Designing an antibody Fv against a DUF3006 protein

The target is a DUF3006 domain-containing protein from Bacillaceae: MNKYTVDRFEGNLVILLKKGDESIQKELSKEYFPDELQEGDIVRKYTKNGNFRYEVLAEETKNRKTTADNLLEKIKRKNNTEEGD

The starting Fv, with heavy (HC) and light (LC) chains each numbered sequentially: VH: EVQLVESGGGLVQPGGSLRLSCVASGLTLSSGATSWVRQAPGKGLEWVSAILGRSGSAYYSDSVKGRFTISRDSSMNTLYLQMDSLRVEDTAVYFCARDKDDDDDDPDSVSDLFDYWGQGTLVTVSS VL: QSVVTQPPSVSAAPGQKVTISCSGGSFNANSNEVSWYQQLPGTAPKLLIYDFKHRASGIPDRFSGSKSGTSATLDITGLQTGDEADYYCGTDGLGGQWIVFGGGTKLTVL

Here is the predicted structure of the unmutated complex.
């Protein structure tokens, strides 16, 4: 799988963590990405005019945030009801 | 079991043409990207061309652009490389190679690495 | 002209270890992904390692990969005569290339 999460920015570099194995880090110039790139965006490589660039996967970025929010809510409910078991 | 079987290699004069075939079994060519990779005798590996699984978008190395055409026939599960205006430096074993892709939801997703390879077919361009 | 560089040859005795590097040109292990391939004499390449360190299915753990600075490395321990082969690194494309292969390393087991 060639998808990444934008972890942070360091000067002109975008720091990516590989989806599925965040021990794999990739550092690329901002020039390979859209101008409005944000931390937490999910990106993948695509080809434009014979050159590789990265695109934001807007739907998957939104779904990742929703999944994280749902998991957090489950943890909050579990903590609030743990004595019931 | 996955197999990729190339054919169509042979001896051809400079300026000539050949069409290579790669028949796939155990996987569907439209489910992921597939490439041609060549190896000149005694030399290393060189990527030649790729085609995406769903869209069928084609990509070529600079050394073959305008002379080679990659295509596929989904009904025959067969990848082709039409090679025109052949040159002596095109002499190589040509391999069919499958791009590794674990994401079945996006057959145009690519990993830029190859987990299945055919046996190769030799193309010799010589006067 | 951006060539990904490997040593042309390495050799060691059975049971020993070799390290093969992948470096140079426009390649940078912090920016590019790396895969490793074995090509036994007269055969097609076979995927050994992908994403720097993950072994392909069926590859024994005496094959391992890692990063070292801006280079990638393949380590082969417990060398066997059946390991005599050419070894290639491959990187994700630069300048419109799908994949760029290193020049290859011939391993001889003496």
């Amino acid at each position: 799988m060639n998808k990444y999460t934008v972890d942070r920015f360091e000067g002109n570099l975008v720091i990516l963590l590989k989806k599925g194995d965040e021990s794999i880090q990739k550092e690329l110039s901002k020039e390979y990405f859209p101008d409005e790139l944000q931390e937490g965006d999910i990106v993948r490589k695509y080809t434009k005019n014979g050159n590789f660039r990265y695109e934001v996967l807007a739907e998957e970025t939104k779904n990742r945030k929703t999944t994280a929010d749902n998991l957090l809510e489950k943890i909050k409910r579990k903590n609030n009801t743990e004595e019931g078991d | 079991e996955v197999q990729l079987v190339e054919s169509g290699g042979g001896l051809v004069q400079p300026g000539g043409s050949l069409r290579l075939s790669c028949v796939a079994s155990g996987l569907t060519l439209s489910s992921g990207a597939t490439s041609w990779v060549r190896q000149a005798p005694g030399k290393g590996l060189e990527w030649v061309s790729a085609i995406l699984g769903r869209s069928g978008s084609a990509y070529y190395s600079d050394s073959v652009k305008g002379r080679f055409t990659i295509s596929r026939d989904s009904s025959m599960n067969t990848l082709y490389l039409q090679m025109d205006s052949l040159r002596v430096e095109d002499t190589a074993v040509y391999f069919c190679a499958r791009d590794k892709d674990d994401d079945d939801d996006d057959p145009d997703s690519v990993s830029d690495l190859f987990d299945y390879w055919g046996q190769g077919t030799l193309v010799t361009v010589s006067s | 002209q951006s060539v990904v560089t490997q040593p042309p040859s390495v050799s060691a005795a059975p049971g020993q270890k070799v390290t093969i590097s992948c470096s140079g040109g426009s390649f940078n292990a912090n920016s590019n992904e790396v895969s490793w391939y074995q090509q036994l004499p007269g055969t097609a390449p076979k995927l050994l390692i992908y994403d720097f360190k993950h072994r392909a299915s069926g590859i024994p753990d005496r094959f391992s990969g890692s990063k070292s600075g801006t280079s990638a490395t393949l380590d082969i321990t417990g060398l066997q005569t059946g390991d005599e082969a050419d070894y290639y690194c491959g990187t994700d494309g630069l300048g419109g290339q799908w994949i760029v292969f290193g020049g290859g390393t011939k391993l001889t087991v003496l």

All structures and binding outcomes here are computed, and none has been checked by experiment.

The first mutant has aspartate in place of both HC Ser111 and LC Asn30. The predicted verdict is destabilizing for binding. HC Asp111, in CDR-H3, only grazes the target, as serine does. LC Asp30, in CDR-L1, keeps the backbone hydrogen bond to the target's Glu27 but brings a negative charge beside it, so repulsion may contribute.

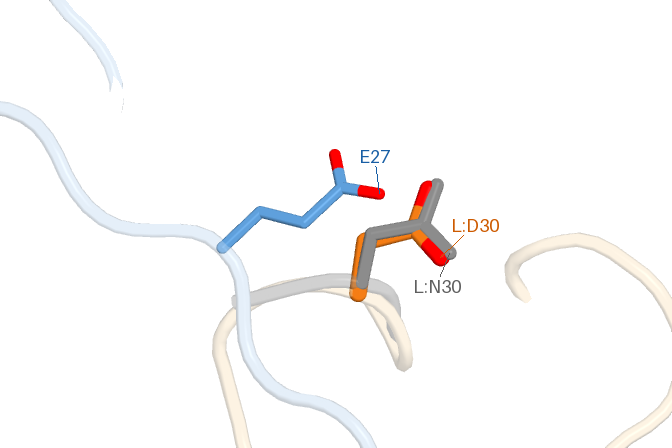
Aspartate in place of LC Asn30 near the target's Glu27, with old side chains gray, new ones orange and target residues blue. These views use one predicted model apiece and draw its polar contacts as dashes; some don't hold up in repeat predictions, and the text doesn't count them.

With histidine in place of HC Ser109 and glutamate in place of HC Asp112, the binder is predicted to grip about the same. Histidine gives up serine's hydrogen bond to the target's Asn2, while the longer glutamate preserves the salt bridge to the target's Lys45 and adds packing against it. These effects may cancel.

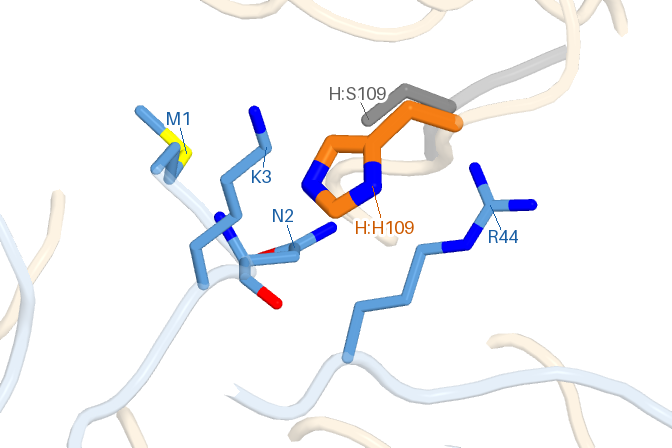
Histidine in place of HC Ser109, with the target's Met1, Asn2 and Arg44.

Introducing phenylalanine in place of LC Ser31 and valine in place of LC Asn32 leaves predicted affinity essentially unchanged. Serine's hydrogen bond to the target's Glu27 backbone gives way to ring packing against its Ser29, Glu31 and Tyr32, while valine makes little contact. The binder shifts, gaining packing on the target's Phe52 but losing salt bridges to its Lys18, apparently an even trade.

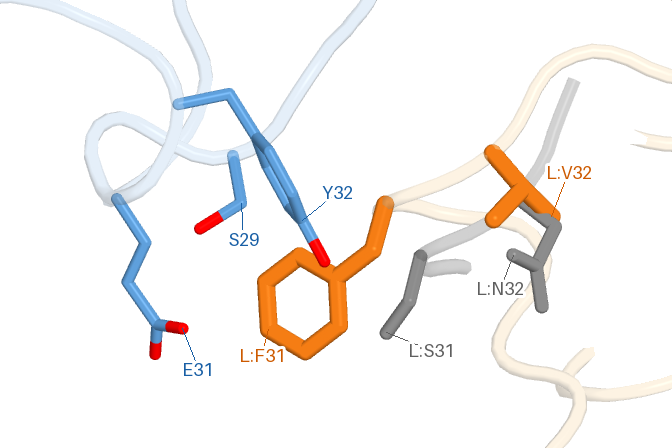
Phenylalanine and valine in place of LC Ser31 and Asn32, the old binder overlaid on the new pose, with the target's Ser29, Glu31 and Tyr32.

The next mutant carries valine in place of HC Asp106 and histidine in place of LC Glu33. Its computed binding is far worse, with no reliable pose. Originally, HC Asp106 pairs with the target's Arg44, and LC Glu33 reaches its Tyr4, Lys18 and Lys26. Removing acids that face basic residues is a likely cause, though their shares cannot be separated.

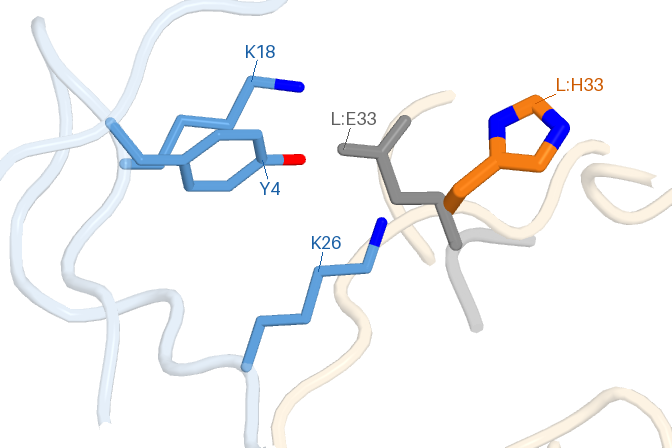
Histidine in place of LC Glu33, overlaid on the earlier pose, with the target's Tyr4, Lys18 and Lys26.

Next to the best design so far, a mutant with threonine in place of LC Ser31 and proline in place of LC Gly93 is predicted to bind about equally well. Threonine retains a hydroxyl and the hydrogen bond to the target's Glu27 backbone. Proline, in CDR-L3, only brushes the target's Phe52, much as glycine does.

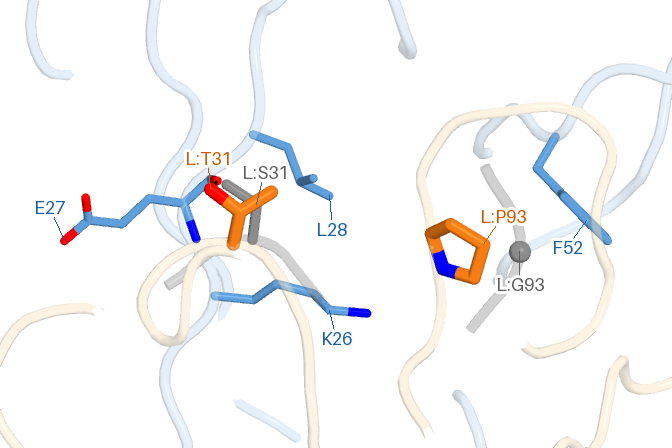
Threonine and proline in place of LC Ser31 and Gly93, with the target's Glu27 and Phe52.

For arginine in place of LC Asp92 and proline in place of LC Gln97, the predicted verdict is strongly destabilizing, and the pose is uncertain. LC Asp92 forms salt bridges with the target's Lys26 and Lys45, which would probably repel arginine. The glutamine has little contact to lose, although proline could distort the loop.

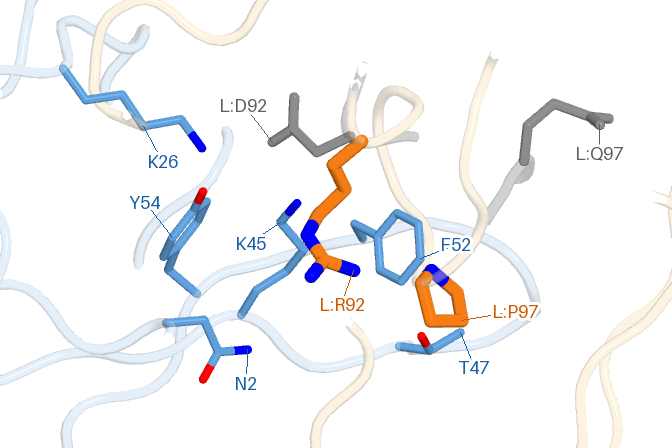
Arginine and proline in place of LC Asp92 and Gln97, overlaid on the earlier pose, with the target's Lys26, Lys45 and Phe52.

With methionine in place of HC Ser111 and lysine in place of LC Gly93, the modelled grip is worse. Neither long side chain finds a firm partner. The binder shifts, HC Val110 loses its backbone hydrogen bond to the target's Asn2, and LC Glu33 loses the target's Tyr4 and Lys18. The cost may lie in this rearrangement.

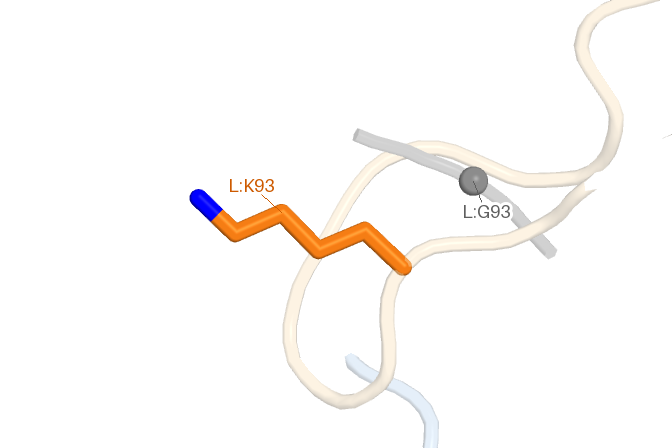
Lysine in place of LC Gly93, the old binder overlaid on the new pose, with no target residue close enough to draw.

Introducing phenylalanine in place of LC Asn30 and asparagine in place of LC Phe52 lowers predicted affinity. LC position 52, in CDR-L2, makes no lasting contact either way. LC Phe30 loses the backbone hydrogen bond to the target's Glu27, suggesting that a side chain can matter through how it positions the main chain.

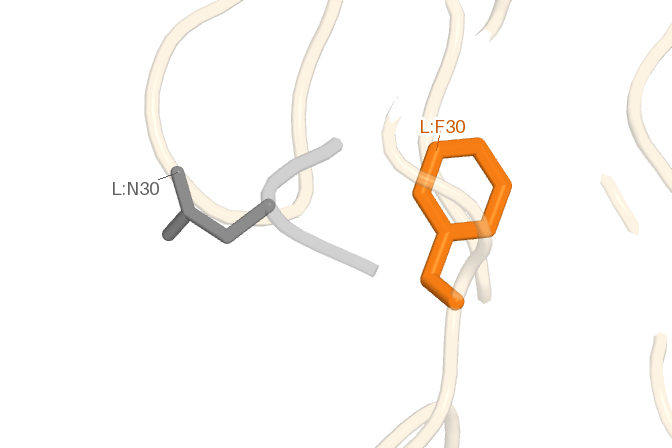
Phenylalanine in place of LC Asn30, the old binder overlaid on the new pose, with no target residue close enough to draw.

A mutant with tyrosine in place of HC Ser109 and alanine in place of LC Ser31 comes out worse in predicted binding. Tyrosine rests on the target's Met1, but the serines' hydrogen bonds to its Asn2 and Glu27 disappear, and LC Asp51 stops packing on its Ile24. Earlier mutants tolerate losing either bond, so the combined loss may matter.

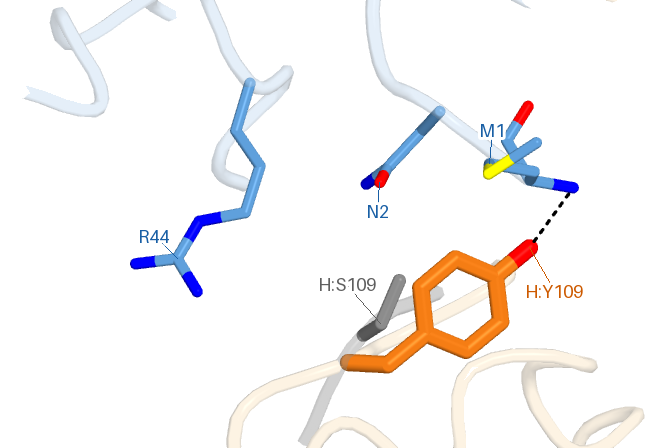
Tyrosine in place of HC Ser109, with the target's Met1, Asn2 and Arg44.

Next to the best design so far, the mutant with isoleucine in place of HC Ser111 and leucine in place of LC Asp92 is expected to bind far worse. It has no dependable pose. Leucine resembles aspartate in shape but cannot pair with the target's Lys26 and Lys45. Together with the arginine result, this suggests the negative charge matters, though isoleucine may contribute.

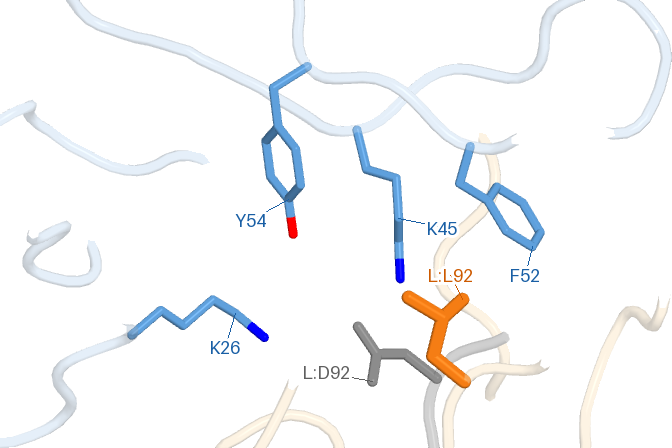
Leucine in place of LC Asp92, with the target's Lys26, Lys45 and Phe52.

For arginine in place of LC Ser31 and lysine in place of LC Asp51, the predicted verdict is destabilizing, with no trustworthy pose. Arginine removes the hydroxyl that bonds to the target's Glu27 backbone. LC Asp51, in CDR-L2, forms a salt bridge with the target's Lys18, so lysine there plausibly turns attraction into repulsion.

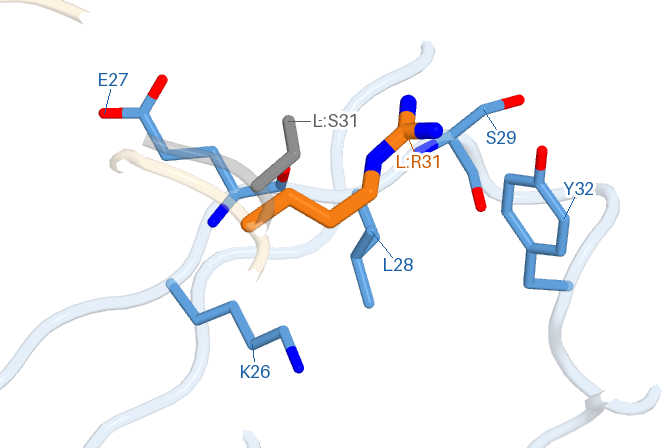
Arginine in place of LC Ser31, overlaid on the earlier pose, with the target's Lys26, Glu27 and Leu28.

With serine in place of HC Pro107 and asparagine in place of HC Ser111, the predicted grip is about the same. HC position 107 has no steady partner before or after, and asparagine merely skims the target's Met1 and Asn2. Small, neutral polar residues seem tolerated here.

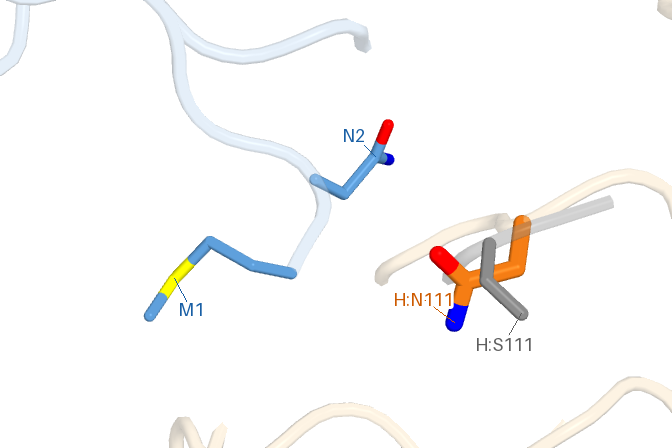
Asparagine in place of HC Ser111, with the target's Met1 and Asn2.

Introducing lysine in place of LC His54 and isoleucine in place of LC Gly93 raises predicted affinity, making this the best design so far. In CDR-L2, histidine's hydrogen bond to the target's Asp21 becomes a salt bridge, and lysine also packs on the target's Ile24, despite the like charge of its Lys18 nearby. Isoleucine makes no steady contact, but neighboring LC Asp92 and Leu94 now pack on the target's Phe52. These gains seem to outweigh the salt bridges lost from LC Glu33 to the target's Lys18 and from LC Asp92 to its Lys26. Both replacements carry forward, and neither can be credited alone.

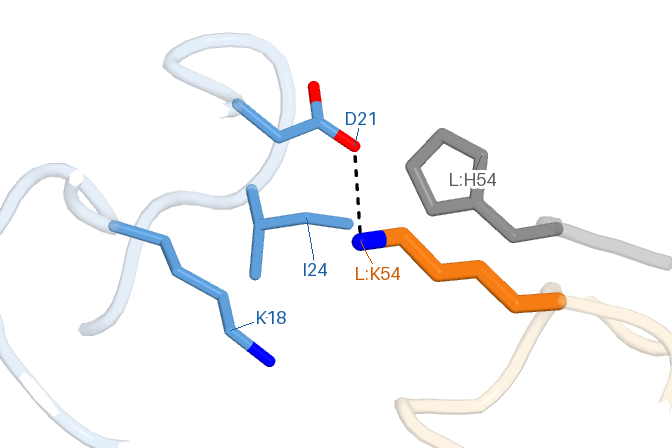
Lysine in place of LC His54, with the target's Lys18, Asp21 and Ile24.

The next mutant adds proline in place of HC Ala33 and lysine in place of HC Leu113. Its computed binding is better, and it becomes the best design so far, with both replacements kept. These positions, in CDR-H1 and CDR-H3, have no steady target contact before or after, so contacts do not explain the gain.

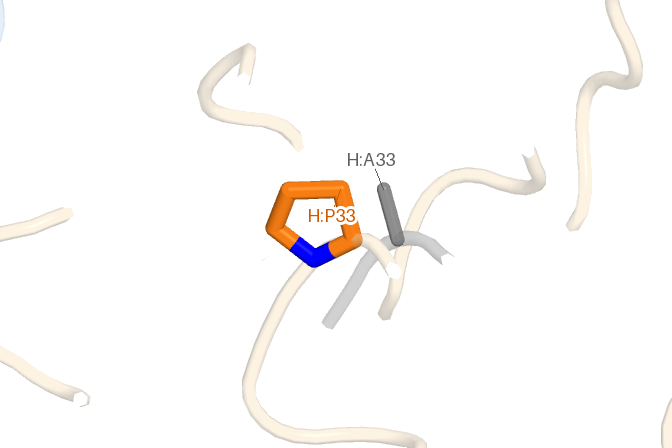
Proline in place of HC Ala33, with no target residue close enough to draw.

Next to the best design so far, a mutant with glycine in place of LC Leu94 and arginine in place of LC Gly96 is predicted to bind worse. Arginine gains a backbone hydrogen bond to the target's Gly50, but glycine cannot reproduce leucine's packing on its Tyr32 and Phe52. HC Val110 and LC Trp98 also stop packing on the target's Thr47. The lost packing probably outweighs the new bond.

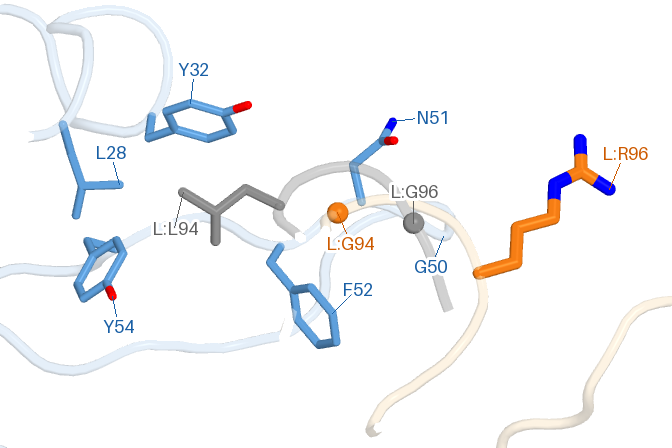
Glycine and arginine in place of LC Leu94 and Gly96, with the target's Tyr32, Gly50 and Phe52.

The overall best design therefore carries HC Pro33 and Lys113 with LC Lys54 and Ile93. It is predicted to bind far better than the start, with moderate confidence in its interface.

Its sequence is: VH: EVQLVESGGGLVQPGGSLRLSCVASGLTLSSGPTSWVRQAPGKGLEWVSAILGRSGSAYYSDSVKGRFTISRDSSMNTLYLQMDSLRVEDTAVYFCARDKDDDDDDPDSVSDKFDYWGQGTLVTVSS VL: QSVVTQPPSVSAAPGQKVTISCSGGSFNANSNEVSWYQQLPGTAPKLLIYDFKKRASGIPDRFSGSKSGTSATLDITGLQTGDEADYYCGTDILGGQWIVFGGGTKLTVL

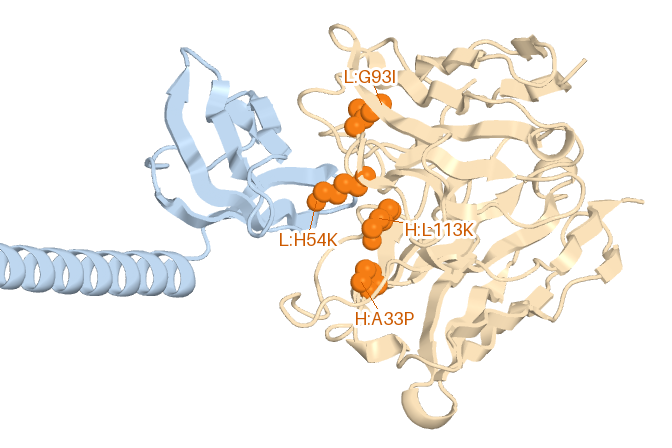
The final complex, with the target pale blue, the binder pale orange and side chains that differ from the start as orange spheres.

The predictions favor acids facing the target's basic residues: HC Asp106 at Arg44, HC Asp112 (or glutamate) and LC Asp92 at Lys45, LC Glu33 at Lys26, and LC Asp51 at Lys18. They also favor LC Lys54 opposite the target's Asp21, and hydrophobic packing from LC Leu94 on the target's Tyr32 and Phe52, supported by HC Val110 and LC Trp98 on its Thr47. Along the target's Glu27, LC Asn30 and a serine or threonine at LC position 31 preserve the hydrogen bonds.

Since every replacement is tested in a pair, these preferences remain inferences. The predictions argue against neutralizing or reversing those acids, putting an acid or a bulky ring at LC position 30, and stripping away the side chain of LC Leu94.